Q: The target is a SnoaL-like domain-containing protein from Enterobacteriaceae, and the design is an 80-residue minibinder.

Target: MNTIHTLLQRLNKLEAADQIRHLISQYMHLCDDLSHPDIARQIADLFSEEAVWEGVGDLYQSKLGRYCGRQEIAEMMVRYISEPSHFAINVHYLTAEYIDIDAENSASGRWKMLQASTFRAGGSHLNSAELVIRFKKTDERWLIEHFTTRNLFSRPVDGWHSPADLPVPAREAQE

Starting binder: DDDDDDDDDDDRRRRRRRRRRRRRLIAILEAIIRELQDYLEQPNPDPEDRKLAYQMLERAANFMPSIEDDDDDDDDSDQE

Predicted structure:
């Protein structure tokens, strides 16, 4: 028979993992639609007050940098906003999820990320990174405490930005 | 019971794995609920633990619908 405390720990872990999945998914959805300073603020609000966001690895360390605190993170995100928008297509995919609940208020996760983009100026790009993220629960909310993105590959691609027929069955006339 | 559709086997395997993971999560949660109910039926529960058990039952009941609704692919591409 489990103690009530053991049952509480099991329930807390289930809830925490679910909340962390929502958090990182929300981050990626906001990044995909980063078109307004209000969106950049919403992204930064997913981080703890003194959180770190950084790119590491040969390509990312020099290109992406390191930012500390919500204000610096928000200012960094604003730099991706332009009129007209920089991206015609920007999509982030997360795969290979691993989430570990280290303690009541501490968690870590890892993902492989793929980003497909098309620039409004022309051209398309396929980008991949490993995400290593620490999470902290504060005031009953899980927040990103340390976001690390390490480049895996980055390649321009062709054909992505040009239209192509959608291979769906022809619509039948109503009879 | 066999249908003639040329379904993608990878899509079917992914959906089966998702359904199996959901069933296991639901089963774990139902087991937690049952153990809490058993605890509350004991003759002399600690008042603080009894209060916690009721709070945990409420949390579990609220969590269960989110699991059942969290299906990113409810597309019945099968002919069933």
């Amino acid at each position: 028979m489990n103690t009530i405390h053991t049952l509480l720990q099991r329930l807390n872990k289930l809830e925490a993992a679910d909340q962390i999945r929502h958090l990182i998914s929300q981050y990626m959805h906001l990044c995909d639609d980063l078109s307004h300073p209000d969106i950049a603020r919403q992204i930064a609000d997913l981080f703890s007050e003194e959180a770190v966001w950084e790119g590491v690895g040969d390509l990312y360390q020099s290109k992406l940098g390191r930012y500390c605190g919500r204000q610096e993170i928000a200012e960094m995100m604003v730099r991706y906003i332009s009129e007209p928008s920089h991206f015609a297509i920007n999509v982030h995919y997360l795969t290979a999820e691993y989430i570990d609940i280290d303690a009541e208020n501490s968690a870590s996760g890892r993902w492989k990320m793929l980003q497909a983009s098309t620039f409004r100026a022309g051209g398309s790009h396929l980008n991949s990174a490993e995400l290593v993220i620490r999470f902290k629960k504060t005031d009953e909310r899980w927040l990103i405490e340390h976001f690390t993105t390490r480049n895996l590959f980055s390649r321009p691609v062709d054909g992505w930005h040009s239209p192509a027929d959608l291979p769906v069955p022809a619509r039948e006339a109503q009879e | 019971d066999d249908d003639d559709d040329d379904d993608d086997d990878d899509d079917r395997r992914r959906r089966r794995r998702r359904r199996r993971r959901r069933r296991r999560l639901i089963a774990i949660l139902e087991a937690i609920i049952r153990e809490l109910q058993d605890y509350l039926e004991q003759p002399n529960p600690d008042p603080e633990d009894r209060k916690l058990a009721y709070q945990m039952l409420e949390r579990a009941a609220n969590f269960m619908p989110s699991i059942e609704d969290d299906d990113d692919d409810d597309d019945d591409s099968d002919q069933e």

Where is the site?

A: Mostly on the target's N-terminal helix, where Ile4, Leu7, Leu8, Leu11 and Leu14 form a hydrophobic stripe beside polar Arg10, Asn12, Glu15 and Asp18. All structures and outcomes here are computed, and none is checked by experiment.

Q: The first trial is Leu25Ile + Leu36Gln + Arg59Val + Phe63Gly. In helix 1, Leu25 touches target Leu14 and Leu36 target Leu7. In helix 2, Arg59 meets target Leu11, Asn12 and Glu15, and Phe63 target Leu14 and Asp18. Does predicted recognition improve?

A: No, it worsens greatly, leaving no reliable pose. Losing both nonpolar surface and Arg59's salt bridge probably hurts.

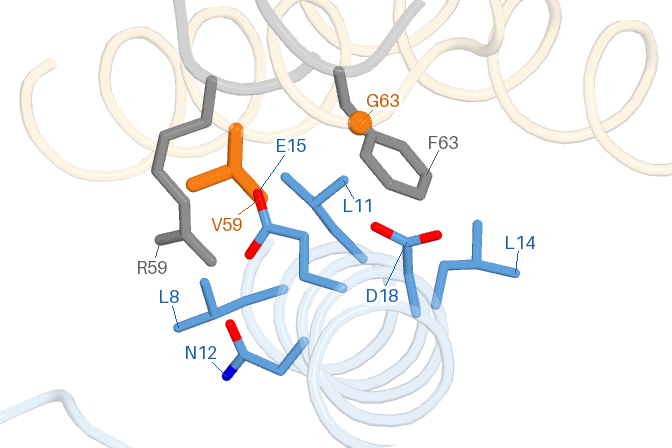
Arg59Val and Phe63Gly overlaid on the earlier pose near target Leu11, Glu15 and Asp18, with old side chains gray, new ones orange and target residues blue. Here and below, any dashes link polar atoms that lie close in one sampled model; only those that persist from model to model count as bonds in the text.

Q: Ile32 lies against target Arg10. Glu35 salt-bridges that arginine and hydrogen-bonds to target Asn2, and like Leu36 touches target Leu7. Is Ile32Thr + Glu35Asp + Leu36His a predicted downgrade?

A: Yes, a large one, with placement uncertain. Aspartate may fall short of the arginine, while the other replacements make helix 1 more polar.

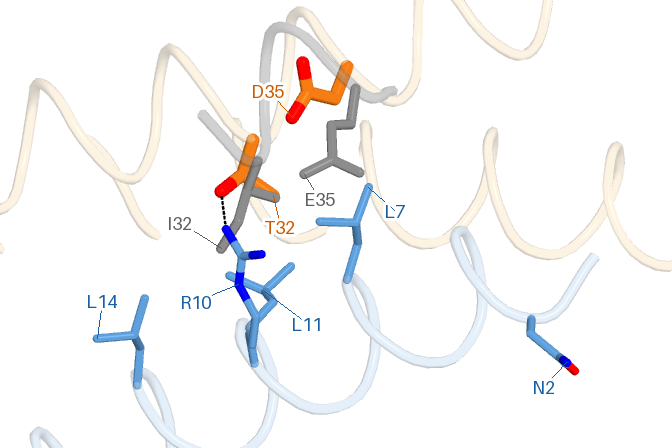
Ile32Thr and Glu35Asp beside target Asn2, Leu7 and Arg10.

Q: Ile28 grazes target Arg10 and Leu14, Ile32 meets that arginine, loop residue Gln42 is free, and Met56 in helix 2 spans target Ile4, Leu7, Leu8 and Leu11. Say whether Ile28Trp + Ile32Leu + Gln42Tyr + Met56Val raises predicted binding.

A: It doesn't; it lowers it sharply, and no convincing complex emerges. Valine lacks methionine's reach, though any of these replacements could contribute.

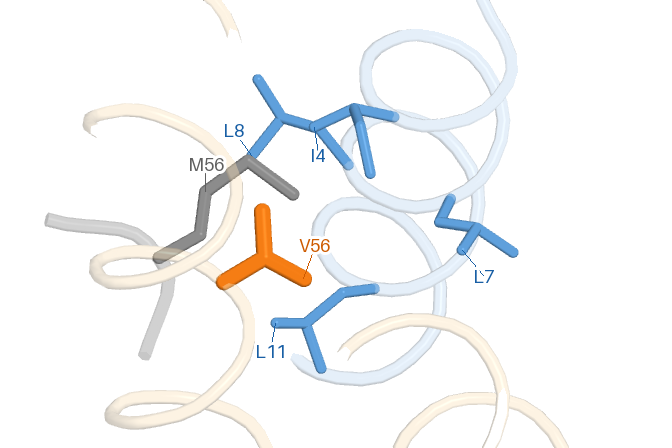
Met56Val facing target Ile4, Leu7, Leu8 and Leu11.

Q: Leu36 touches target Leu7, Leu52 target Leu8, and Arg59 bonds to target Asn12 and Glu15. Would Leu36Phe + Leu52Tyr + Arg59Tyr raise or lower predicted binding?

A: Lower it, most likely by a lot. The pose is unresolved; the rings may crowd the interface, and tyrosine cannot supply the salt bridge.

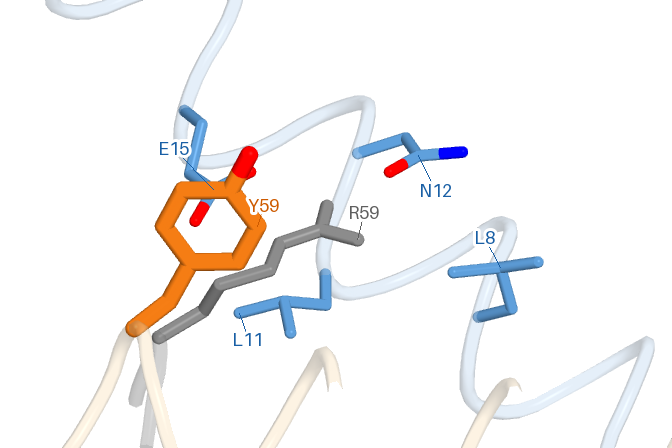
Arg59Tyr overlaid on the earlier pose near target Asn12 and Glu15.

Q: Glu35 pairs with target Arg10, Tyr39 brushes target Ile4, and Phe63 covers target Leu14 and Asp18. Gain, loss or no change from Glu35Leu + Tyr39Glu + Phe63Gly?

A: A large predicted loss, without a dependable pose. Removing a charge pair and two rings plausibly weakens both helices' grip.

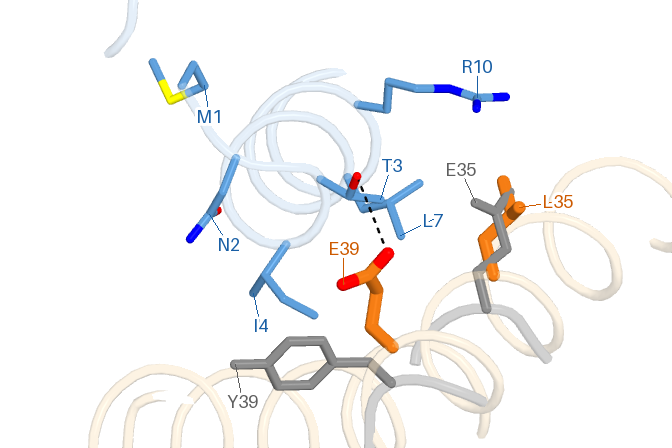
Glu35Leu and Tyr39Glu near target Ile4, Leu7 and Arg10.

Q: Ile28 and Leu29 skim target Leu14, which Phe63 covers. Does Ile28Leu + Leu29Asp + Phe63Tyr improve predicted recognition?

A: No, it worsens. Leu28 settles against target Leu14, but Tyr63 leaves it, touching target Glu15 and hydrogen-bonding to target Asp18. That bond may not repay placing charged Asp29 beside the stripe.

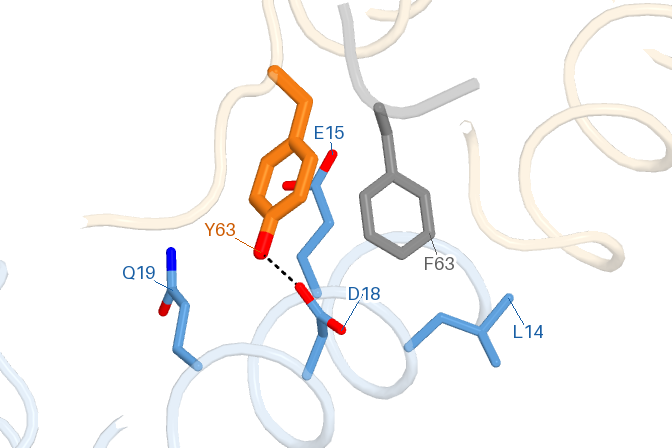
Phe63Tyr beside target Leu14, Glu15 and Asp18.

Q: Asp11 and Ile67 make no lasting target contact, while Phe63 meets target Leu14 and Asp18. Should Asp11Leu + Phe63Leu + Ile67Phe be considered a downgrade?

A: No, a predicted upgrade, and these replacements carry forward. Leu63 keeps both contacts and adds target Glu15, perhaps fitting more snugly. The other two stay unengaged, but could act indirectly.

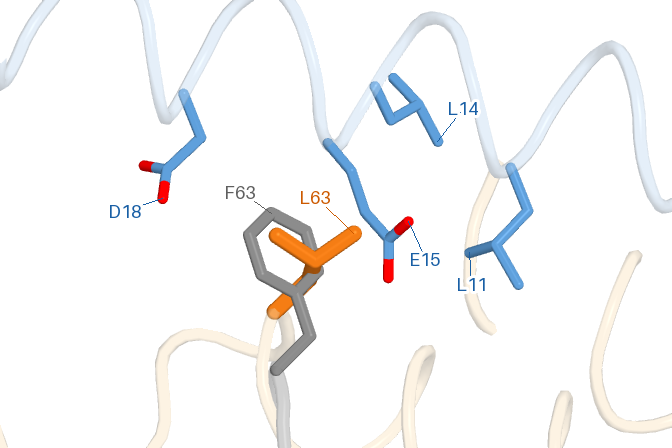
Phe63Leu beside target Leu14, Glu15 and Asp18.

Q: Ile28 grazes target Leu14, Leu29 now rests on it, and Arg59 salt-bridges target Glu15. Say whether Ile28Ser + Leu29Ala + Arg59Gln raises predicted binding over the best design so far.

A: It doesn't; it lowers it. Ser28 reaches target Leu14, but Ala29 hardly does. Gln59 hydrogen-bonds to target Asn12 and Glu15, yet the lost charge and thinner packing probably outweigh that.

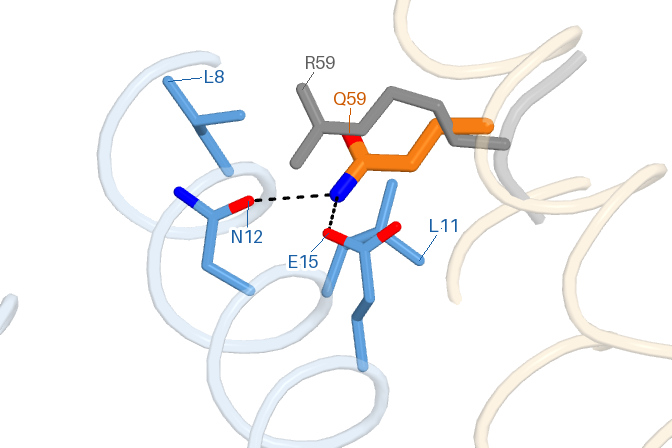
Arg59Gln facing target Leu11, Asn12 and Glu15.

Q: Asp1 and Arg14 have no regular target partner, Ile28 skims target Arg10 and Leu14, and Tyr39 now rests on target Ile4. Would Asp1Asn + Arg14Glu + Ile28Asp + Tyr39Phe raise or lower predicted binding?

A: Raise it, most likely, making this the best design so far. Asp28 meets target Leu14 and Ile32 gains target Leu11, while Phe39 only brushes target Ile4. An acid might suit nearby target Arg10, but no new salt bridge appears there, so the cause is unclear.

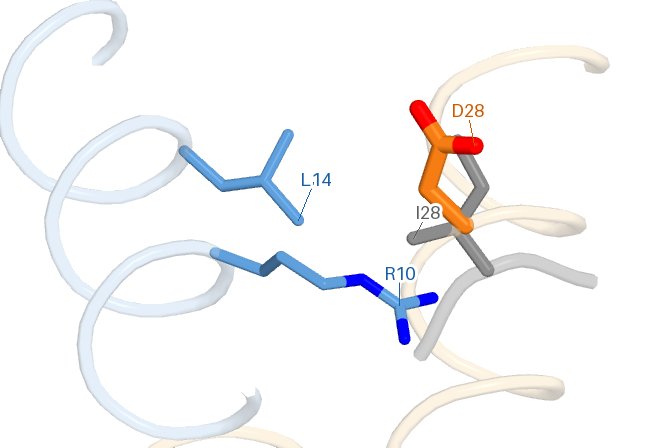
Ile28Asp near target Arg10 and Leu14.

Q: Asp4 is unengaged, Glu35 pairs with target Arg10, and Met56 spans the stripe. Gain, loss or no change from Asp4Glu + Glu35Gln + Met56Ile?

A: A large predicted loss. Gln35 hydrogen-bonds to target Asn2 but forfeits the salt bridge. Ile56 loses target Ile4 and Leu7, and Leu25 and Leu29 leave target Leu14, suggesting the binder shifts.

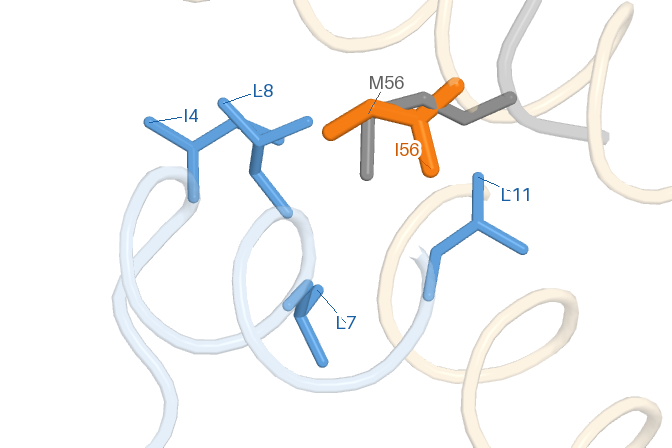
Met56Ile facing target Ile4, Leu7, Leu8 and Leu11.

Q: Leu25 rests on target Leu14, with Asp4 and Met56 as before. Does Asp4Glu + Leu25Asp + Met56Ile improve predicted recognition?

A: No, it worsens. Asp25 still touches target Leu14, probably a poor partner for a charge, and Ile56 again reaches only target Leu8 and Leu11.

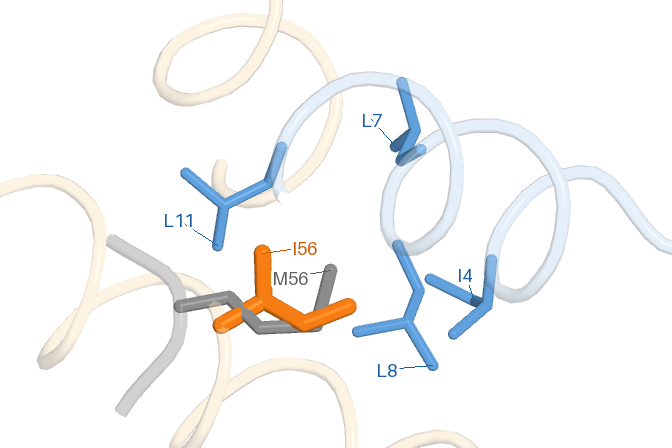
Met56Ile beside target Leu8 and Leu11, with Ile4 and Leu7 nearby.

Q: Asp8, Gln37 and Asp38 lack steady target contacts, unlike Met56 on the stripe. Is Asp8Ser + Gln37Lys + Asp38Ala + Met56Ile a predicted downgrade?

A: Yes. Ile56 keeps target Ile4 but misses Leu7, and Leu25 and Leu29 lose target Leu14. As the only interface replacement, the shorter, branched isoleucine is the likeliest cause.

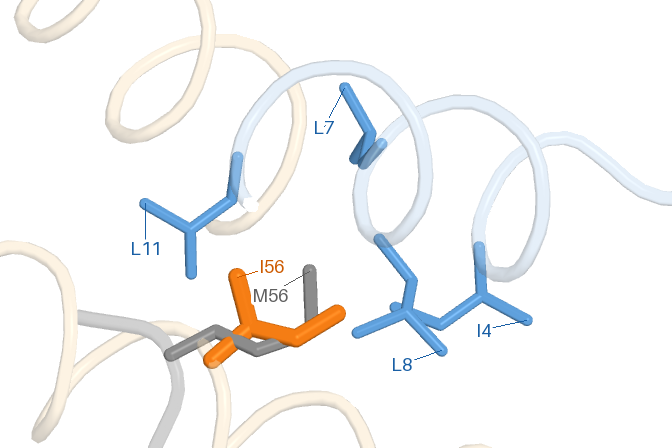
Met56Ile against target Ile4, Leu8 and Leu11, near Leu7.

Q: Leu25, Ile32 and Leu36 cover target Leu14, Leu11 and Leu7 respectively, and Ala60 grazes target Leu11. Say whether Leu25Tyr + Ile32Asp + Leu36Glu + Ala60Leu raises predicted binding.

A: It doesn't; it lowers it steeply, leaving no credible pose. Burying two acids against leucines is probably costly.

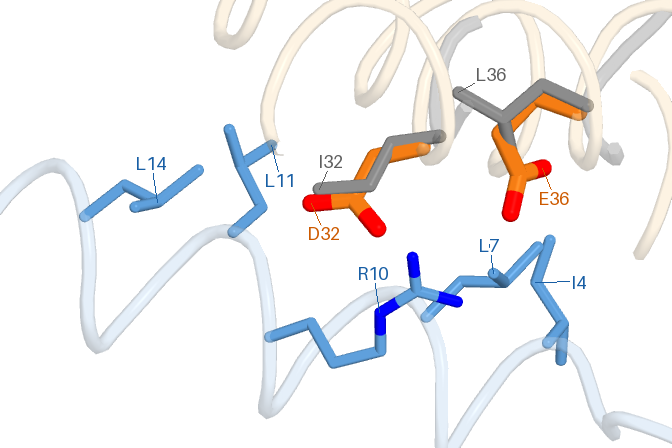
Ile32Asp and Leu36Glu overlaid on the earlier pose near target Leu7, Arg10 and Leu11.

Q: Asp4, and Asp73 and Ser77 in helix 3, hold no target contact. Would Asp4Glu + Asp73Glu + Ser77Gln raise or lower predicted binding?

A: Neither; it would likely stay about the same, so these are not kept. All remain off the interface, which also suggests Asp4Glu mattered little earlier.

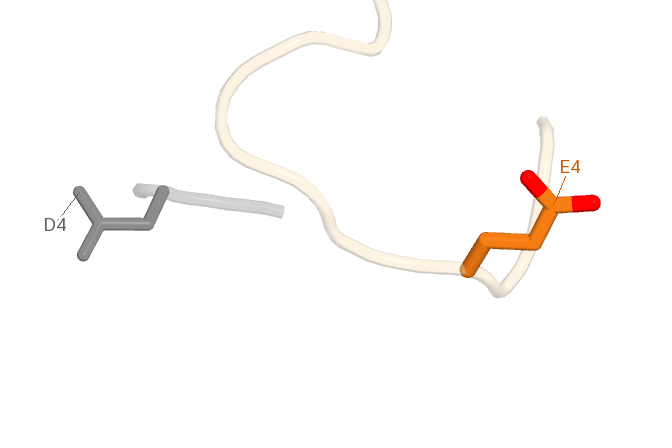
Asp4Glu, with the old binder overlaid on the new pose and no target residue close by.

Q: Glu35 pairs with target Arg10, Asp49 touches target Ile4, Met56 spans the stripe, and Ala60 skims target Leu11. Gain, loss or no change from Glu35Val + Asp49Asn + Met56Phe + Ala60Trp?

A: A large predicted loss, with no trustworthy placement. Neighboring bulky rings may obstruct the stripe, and valine cannot form the salt bridge.

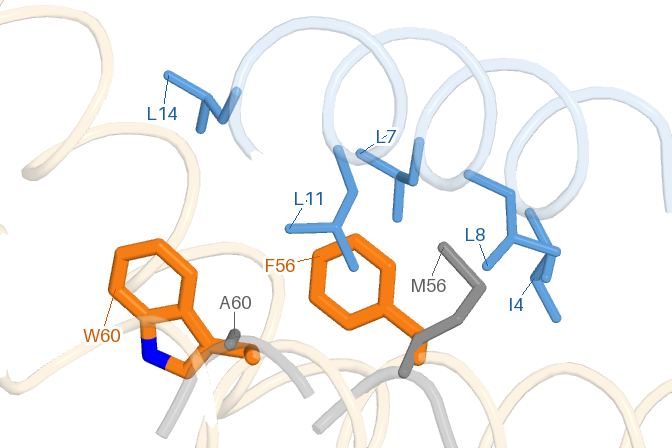
Met56Phe and Ala60Trp near target Leu7, Leu8 and Leu11.

Q: Ala31 grazes target Arg10, Glu35 pairs with it, Leu36 covers target Leu7, and Asp70 is free. Does Ala31Ser + Glu35Gln + Leu36Ala + Asp70Glu improve predicted recognition?

A: No, it worsens. Gln35 again trades the salt bridge for a hydrogen bond to target Asn2, and Ala36 scarcely reaches target Leu7. Both losses probably matter.

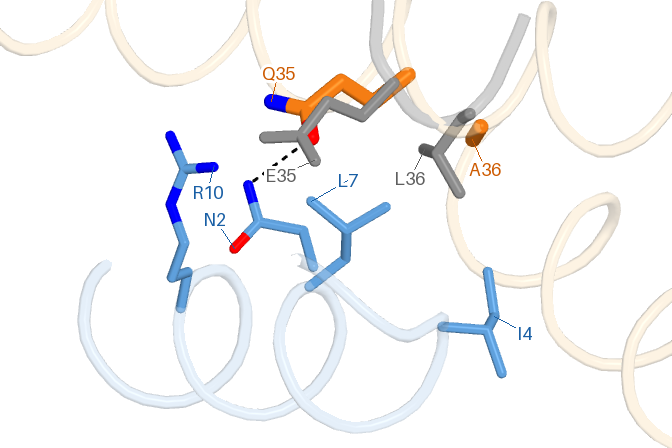
Glu35Gln and Leu36Ala near target Asn2, Leu7 and Arg10.

Q: Which design is best overall?

A: The one carrying Asp1Asn + Asp11Leu + Arg14Glu + Ile28Asp + Tyr39Phe + Phe63Leu + Ile67Phe. It is predicted to be far better than the start, with a confidently modelled interface.

Final binder: NDDDDDDDDDLRRERRRRRRRRRRLIADLEAIIRELQDFLEQPNPDPEDRKLAYQMLERAANLMPSFEDDDDDDDDSDQE

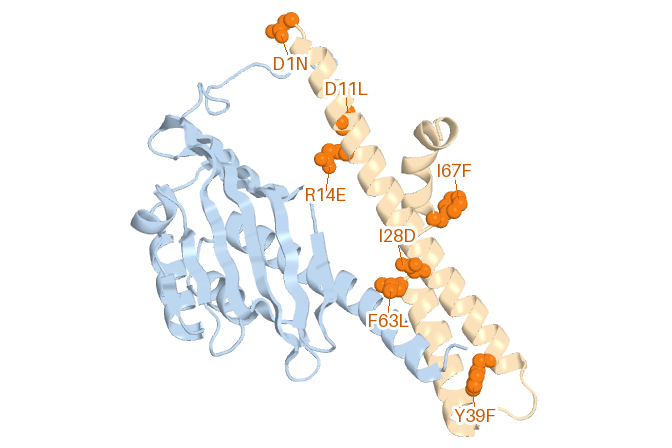
The final complex, with the target pale blue, the binder pale orange and changed side chains as orange spheres.

Q: What does this target want from a binder?

A: The predictions favor aliphatic side chains along its hydrophobic stripe: flexible Met56 across target Ile4, Leu7, Leu8 and Leu11, supported by Leu25, Leu29, Ile32, Leu36, Leu52 and Leu63. Alongside, they favor long charged partners, Glu35 for target Arg10 and Arg59 for target Glu15 and Asn12. Acid is tolerated at peripheral position 28. They disfavor neutralizing those salt bridges, shortening Met56, or putting acids or bulky rings onto the stripe, though every trial combines replacements, so each individual preference is an inference.